Side-chain swaps in a minibinder against a PAS domain protein

The surface this binder covers, on a PAS domain-containing protein from Alphaproteobacteria, is a patch of tryptophan, tyrosine, prolines and aliphatic side chains, bordered by charged residues. Every structure and binding outcome here is a computed prediction, and none comes from an assay.

Target sequence: MTFRSIESSEIPVLHPVAHIRDGWAGFAGNAGIAPWSNFDPVDYPYVLPWVMLLRQEDPADAERLRYVICGDGCRKTFGMSYQGKLFGEDLPESVVAQRKIEFQNIREGRGPLYSVTPLPIANREFIDIYRGVFGFSSDGTSVDRYLLVVAPLNVQVPARQPQMRARA

Starting binder, 64 residues: MTFEEFREKLKKLYDEDASEEEIKDLIISYYGQDPNDENNEAAKELWKEYLDMIREKKKKRKKQ

Computed backbone of the complex, before any changes:
């Protein structure tokens, strides 16, 4: 199989991507970019292992993105943690180019974006993954965080849980 | 990252007047390791305590 952009409905309801997909209207309404303040990570404990978070480091360079978070599920799937790395250093050039097109669409408010692809890692291409790309803004105007949810096709996680004030 | 390291980093961020957004990044990183870690409930409770302290600090500054 090769990289394929897909409709959100193709992603199974218990896949990690589906949980953020299903929460998107709560973060963003009908918009393609959400306020970062509207994302509450404690609502998604079973999704966070499948998250890589990219942050724009330099306001003048929208393509300079750093992995500030790499969930342990992603680390195990990719065979390495991307945390601390710049986006693009450990991926094939054609994959980087394709992902940059996605990030531009996110910045222009055309997200969220969904896809299915073989893992673009040597000797791991037999692993097929769903991907969701979700753009967030800290200042209310421009995307400065990209929440990537990435997991093998067959991963299922529990539904999100309510706020944890109900501890007993 | 261990729970002790998480706690120390959270305290350091608070002492340095870190924003709610910065401590959000920290809890995401901790939860992203193992959703079944027995310390996850304690990490969440501690993180929420620091959020409350940050918010109360802002209320006192506005009131005064």
């Amino acid at each position: 199989m090769t990289f394929r952009s897909i409709e959100s409905s193709e992603i199974p309801v218990l896949h990690p991507v589906a949980h953020i997909r299903d929460g998107w209207a709560g973060f963003a309404g009908n918009a393609g970019i959400a306020p970062w303040s509207n994302f509450d990570p404690v609502d998604y404990p079973y999704v966070l292992p499948w998250v890589m978070l990219l942050r724009q480091e330099d306001p003048a360079d929208a393509e300079r993105l750093r992995y500030v978070i790499c969930g342990d599920g992603c680390r195990k799937t990719f065979g390495m943690s991307y945390q601390g790395k710049l986006f693009g250093e450990d991926l094939p050039e054609s994959v980087v180019a394709q992902r940059k097109i996605e990030f531009q669409n996110i910045r222009e408010g055309r997200g969220p974006l969904y896809s299915v692809t073989p893992l673009p890692i040597a000797n791991r291409e037999f692993i097929d993954i769903y991907r969701g790309v979700f753009g967030f803004s800290s200042d209310g105007t421009s995307v400065d965080r990209y929440l990537l949810v990435v997991a093998p096709l067959n991963v299922q996680v529990p539904a999100r849980q309510p706020q944890m004030r109900a501890r007993a | 990252m261990t729970f002790e390291e998480f706690r120390e980093k959270l305290k350091k961020l608070y002492d340095e007047d870190a924003s709610e957004e910065e401590i959000k990044d920290l809890i995401i990183s901790y939860y992203g390791q193992d959703p079944n870690d027995e310390n996850n409930e304690a990490a969440k409770e501690l993180w929420k305590e620091y959020l409350d302290m940050i918010r109360e600090k802002k209320k006192k500054r506005k009131k005064q």

At the start, the binder's second helix makes most of the contacts. Its E21, K24 and I28 gather around target W36, its D25 pairs with target R55 and R145, and its Y31 rests on target P45 and L48. From the third helix, K44 and W47 cover target V42. Each design is made from the parent sequence, meaning the best so far, and is compared with it.

1. Are D25N, Q33N and E41K together a gain, a loss or a wash? A large predicted loss, with no reliable bound arrangement. Binder D25 gives up the charge that pairs with target R55 and R145, while binder Q33 and E41 have little or no contact to lose. The damage cannot be assigned to any one swap.

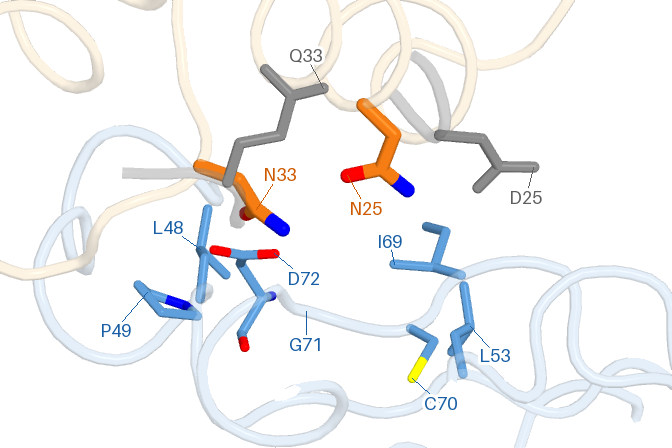
D25N and Q33N are laid onto the earlier pose near target I69 and D72, with old side chains gray, new ones orange and target residues blue. The close-ups each come from a single predicted structure, whose polar contacts are dashed; a bond that most other predictions lack is treated as absent in the text.

2. What is the verdict on D25P? Strongly beneficial in the prediction, and it becomes the parent sequence. Binder position 25 trades its salt bridges to target R55 and R145 for packing against target I69. Binder I27, P35 and N36 gain contacts with target P41, P45 and Y46 respectively, though binder G32 loses its backbone hydrogen bond to target D72. Proline often strains a helix, so the gain suggests that nonpolar contact is worth more here than charge pairing.

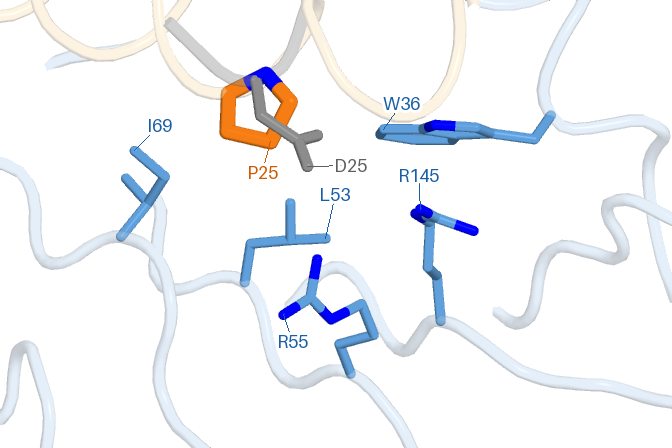
D25P is shown with target R55, I69 and R145.

3. Does combining K9R, K24Q, G32A and E41A raise binding? It doesn't; predicted binding falls sharply, and the binder cannot be placed with confidence. Of the residues replaced, only K24 is closely engaged, lying against target W36, F39 and P41 and hydrogen bonding to the backbone there. That makes it a suspect, but this design does not isolate it.

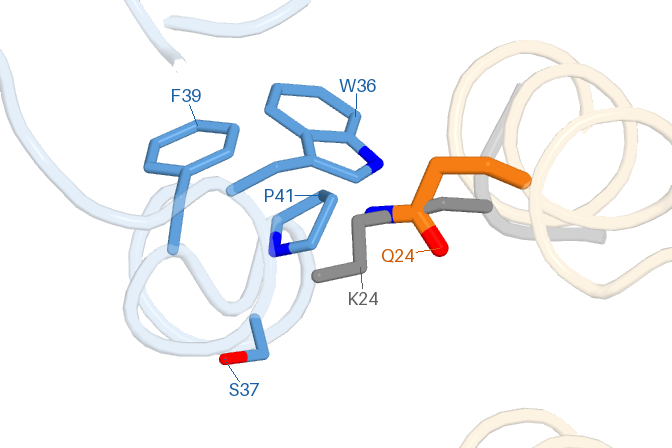
K24Q is shown with target W36, F39 and P41.

4. May I ask whether E20L, E21I, P25L and G32D reduce the binder's hold on the target? Yes, the modelled hold is greatly reduced, and no dependable complex emerges. In the parent sequence, E21 lies against target W36 and P25 against target I69. Leucine may be too long for position 25, or aspartate at 32 may sit poorly near target L48 and the acidic D72.

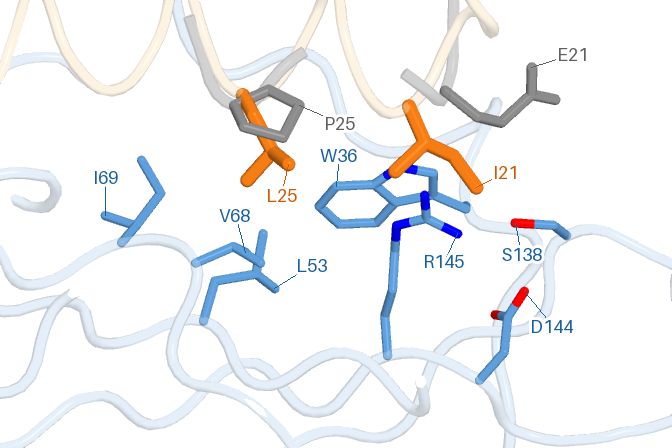
E21I and P25L are laid onto the earlier pose near target W36, I69 and R145.

5. Could you tell me whether E20N, I27M, G32R and K48Y are likely to hurt the interaction? Yes, they are predicted to hurt it badly, leaving no convincing pose. The swaps remove binder K48's salt bridge to target D40, alter the side chain resting on target P41, and put a long arginine where glycine skims target L48 and P49. Their separate effects are unknown.

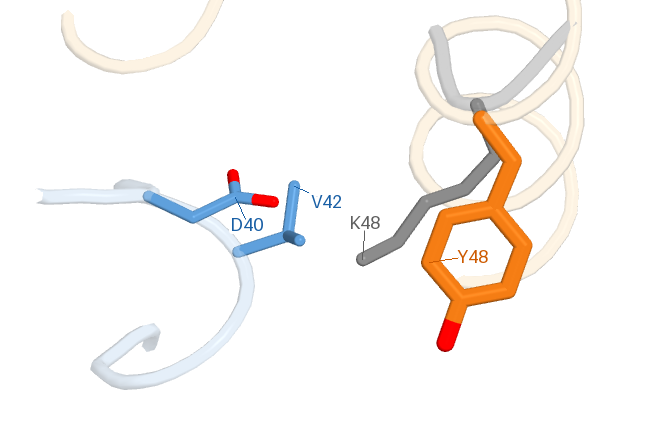
K48Y is laid onto the earlier pose beside target D40 and V42.

6. Are E20Q, E21Y, K24Q and P35M likely to be harmful to binding? Yes, the prediction is severe harm, and the binder's placement becomes uncertain. In the parent sequence, E21 and K24 both meet target W36, while P35 nestles against target P45, Y46 and P49. Replacing that rigid loop proline while disturbing the tryptophan's neighbors may unsettle both ends of the interface.

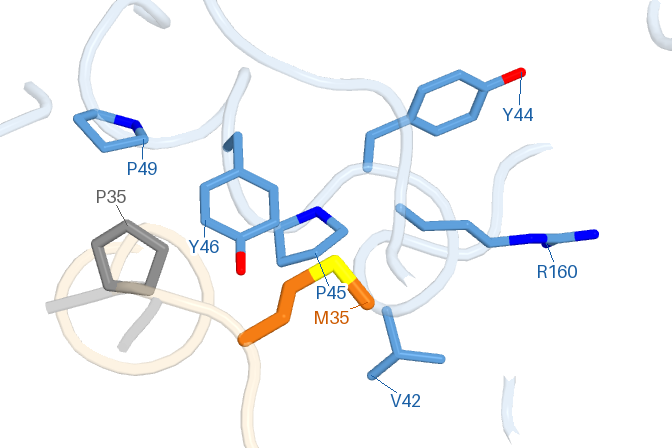
P35M is laid onto the earlier pose near target P45, Y46 and P49.

7. A quick check on P25V, G32A and N40I: gain, loss or wash? A large computed gain, and all three enter the parent sequence. The binder shifts, and its I40 lies on target P45 and Y46, where asparagine makes no lasting contact. Binder A32 forms a backbone hydrogen bond with target D72, while V25 only grazes target I69. Added hydrophobic contact and a steadier helix without proline and glycine are plausible reasons, though the credit cannot be divided.

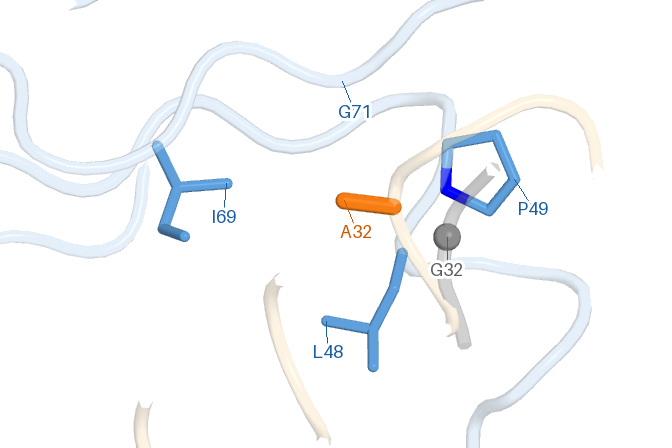
G32A is shown with target L48, P49, I69 and G71.

8. What is the verdict on K24A? Highly detrimental to predicted binding, with no trustworthy pose left. The binder's lysine stretches along target W36, F39 and P41 and hydrogen bonds to the backbone of the first two. Alanine has neither the reach nor the polar tip, which probably explains the loss.

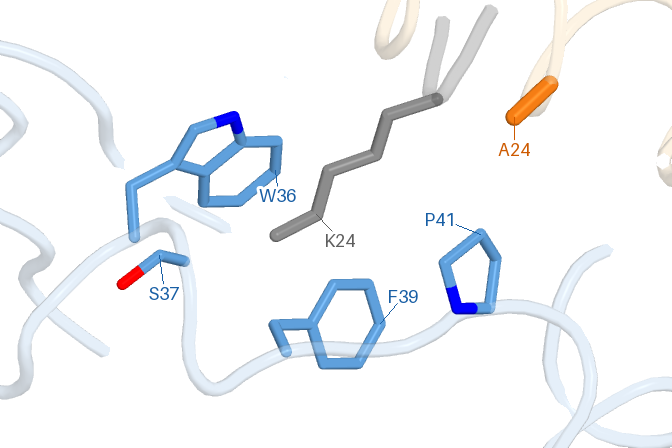
K24A is shown with target W36, F39 and P41.

9. Do K24Q, S29A and E41A raise binding? They don't; they lower it in the prediction. Binder Q24 keeps much of lysine's role, with hydrogen bonds to target W36 and the F39 backbone, but binder E21 loses its own hydrogen bond to W36. Neither new alanine makes more than glancing contact, and the cause of the drop stays unclear.

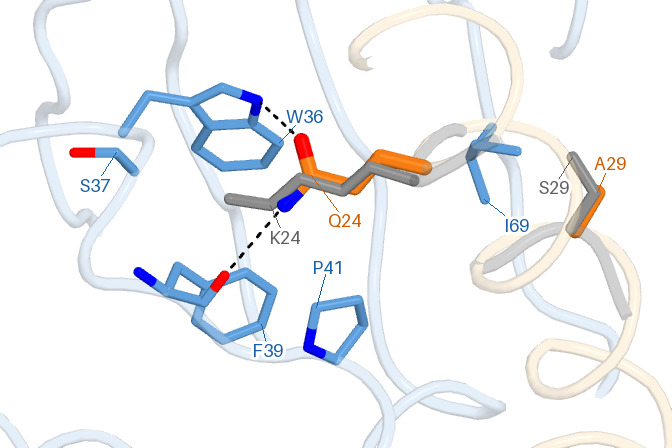
K24Q and S29A are shown with target W36, F39, P41 and I69.

10. If you don't mind my asking, do I27V, D34S, I40L and K44R loosen the hold? No, the computed hold is about the same, and the parent sequence stays. Binder V27 still meets target P41, L40 still covers target P45 and Y46, and R44 remains on target V42, so similar side chains seem to do similar jobs. Binder S34 gives up aspartate's salt bridge to target K76, with no net cost to the design.

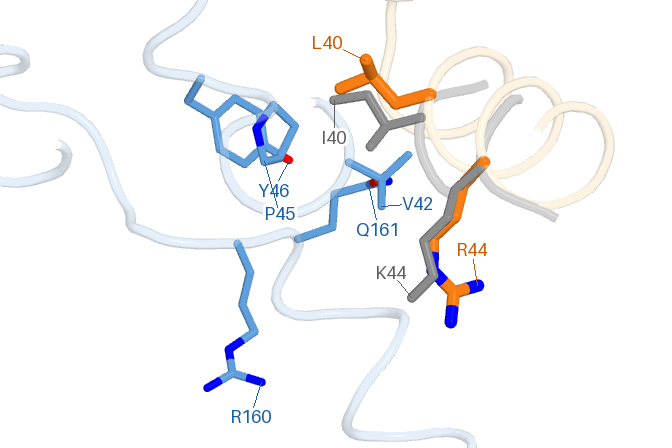
I40L and K44R are shown with target V42, P45, Y46 and Q161.

11. Could you let me know whether N39D, K48R and D52A hurt the interaction? No, it is expected to stay about level, and the swaps are not kept. Binder positions 39 and 52 have no stable contact before or after. Binder R48 gains a salt bridge to target D40 while binder D34 loses one to target K76, so these either cancel or matter little.

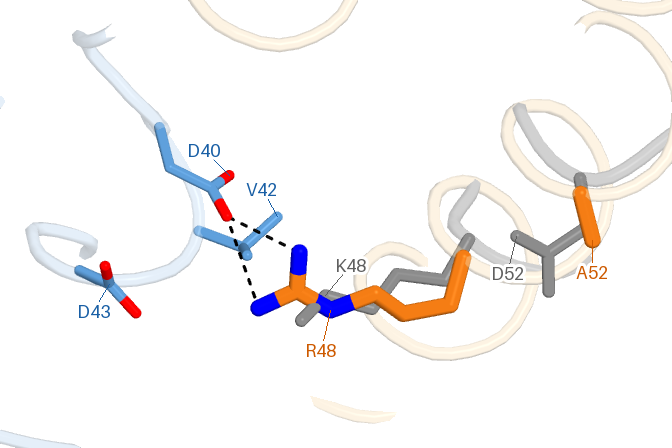
K48R and D52A are shown with target D40, V42 and D43.

12. Is I28T likely to be harmful to binding? Yes, it is predicted to be very harmful. Binder I28 sits among target W36, P41 and I69. Threonine touches target L48 and I69 but leaves the tryptophan and proline. A smaller side chain bearing a hydroxyl probably fills this hydrophobic site poorly.

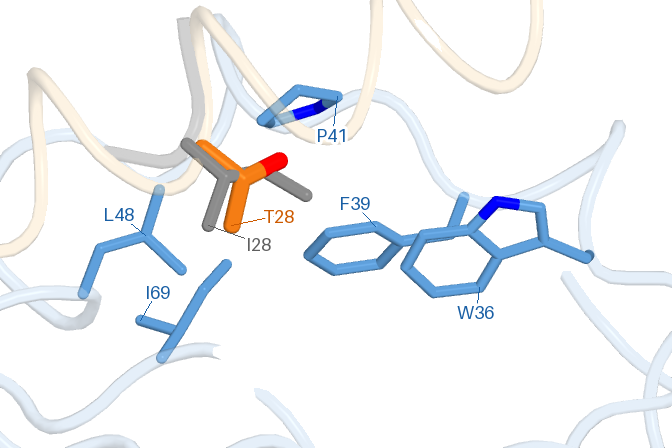
I28T is shown with target W36, P41, L48 and I69.

13. Do E21A, I27M, I28V and A32Q add up to a gain, a loss or a wash? A large predicted loss. The pose moves, binder V28 falls short of target W36, and binder M27 only brushes target P41. Binder Q32 adds contact with target L48 and G71, but binder I40 comes off target P45. Poorer packing over the tryptophan and prolines may outweigh the additions.

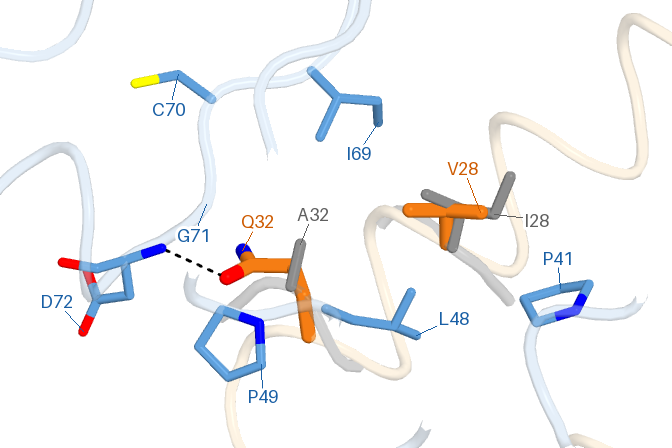
I28V and A32Q are shown with target P41, L48, I69 and D72.

14. What is the verdict on A32R, D34R and I40Y? Strongly detrimental, as modelled. Binder R32 keeps the backbone bond to target D72 and adds a salt bridge to it, plus a hydrogen bond to target Q83. However, binder R34 loses aspartate's links to target D72 and K76, and binder Y40 reaches target P45 but not Y46. The contacts alone do not explain so large a drop.

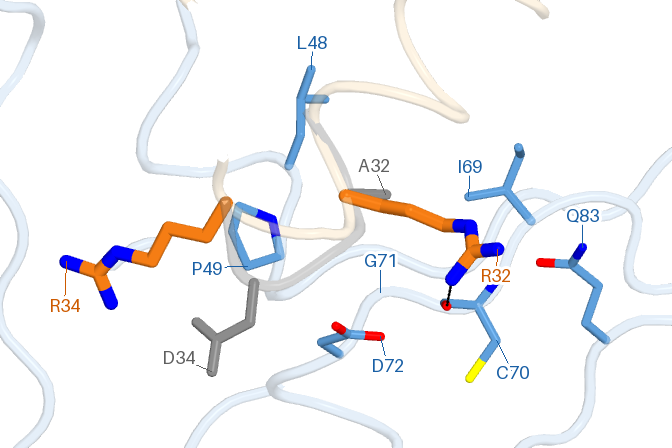
A32R and D34R are shown with target P49, I69, D72 and Q83.

15. Does K44R raise binding? It doesn't; predicted binding is flat, and lysine stays. Either side chain lies on target V42 and carries a positive charge close to target R160. Arginine adds contact with R160 but leaves the like charges side by side.

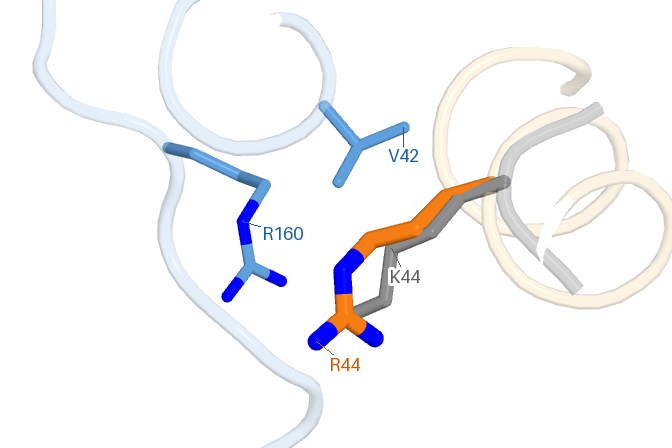
K44R is shown with target V42 and R160.

16. May I ask whether K24Q, S29A, D34G and W47Y weaken the hold? No, the predicted hold becomes firmer, and all four join the parent sequence. Binder Q24 hydrogen bonds to target W36 and lies against it and P41, while Y47 takes over tryptophan's place on target V42. Binder A29 and G34 scarcely meet the target. Since K24Q and S29A also appear in design 9, which loses ground, the benefit may involve a more flexible loop at 34 or the smaller ring at 47. The contacts do not settle it.

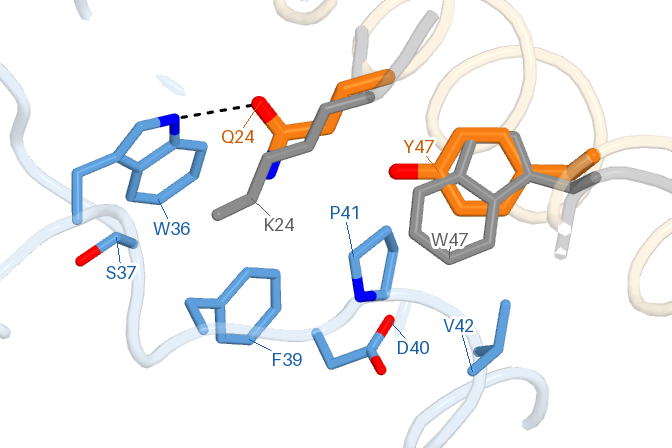
K24Q and W47Y are shown with target W36, P41 and V42.

17. Could you say whether A32F is likely to hurt the interaction? Yes, it is expected to hurt greatly, and no credible bound pose remains. Binder A32 sits close enough to target D72 for their backbones to hydrogen bond. A bulky ring probably has no room at such a close approach.

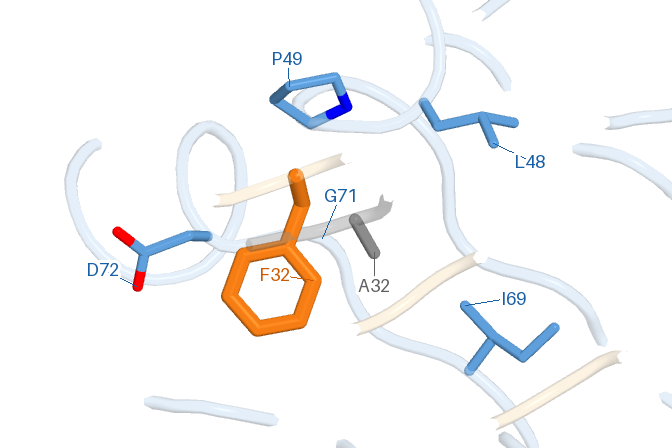
A32F is shown with target L48, I69, G71 and D72.

18. Is K48E likely to be harmful to binding? No, it is predicted to be about neutral, and the parent sequence is unchanged. Binder K48 pairs with target D40 and rests on target V42, whereas glutamate only skims the valine. That even a charge reversal is tolerated suggests this salt bridge contributes little.

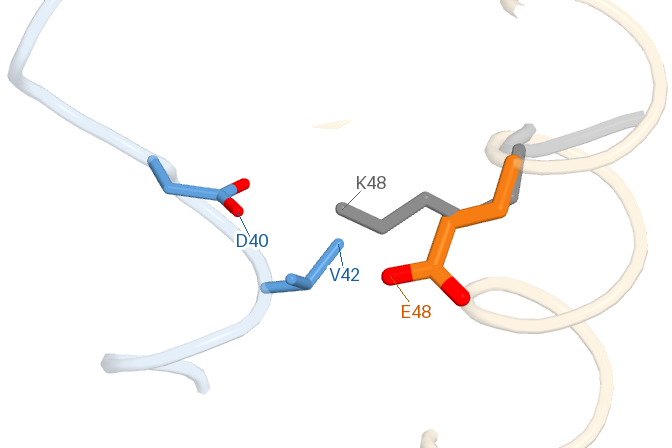
K48E is shown with target D40 and V42.

The best overall is design 16, which differs from the start by K24Q, D25V, S29A, G32A, D34G, N40I and W47Y. It is predicted to bind far better than the start, with a confidently modelled interface.

Final sequence: MTFEEFREKLKKLYDEDASEEEIQVLIIAYYAQGPNDENIEAAKELYKEYLDMIREKKKKRKKQ

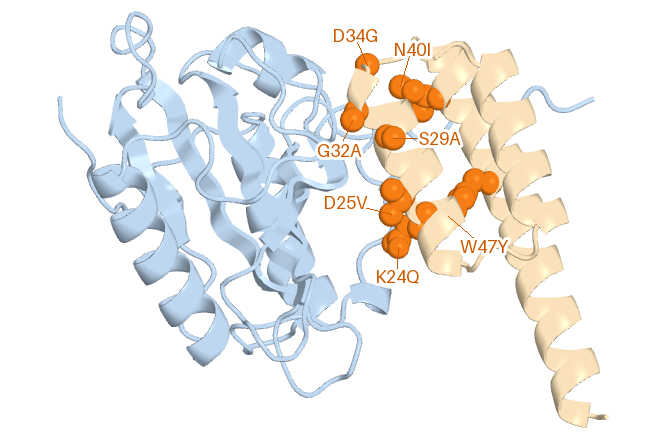
The final complex is shown with the target pale blue, the binder pale orange and side chains that differ from the start as orange spheres.

The predictions favor a binder whose second helix fits closely over target W36, P41 and I69. Binder position 28 does best with isoleucine, and position 24 with a long, polar-tipped side chain such as lysine or glutamine. Position 25 suits a compact nonpolar residue, proline or valine, and position 32 a small one such as alanine, close to the backbone of target D72. Around these, the best design keeps I27 and Y31 on target P41, an aliphatic residue at 40 on target P45 and Y46, and an aromatic at 47 on target V42, though none of these is tested alone.

The predictions disfavor alanine at binder position 24, threonine at 28 and phenylalanine at 32, and every design with more than alanine at 32 fares much worse. They give little reward for peripheral salt bridges to target D40 or K76, so on this surface close nonpolar fit appears to count for more than added charge pairs.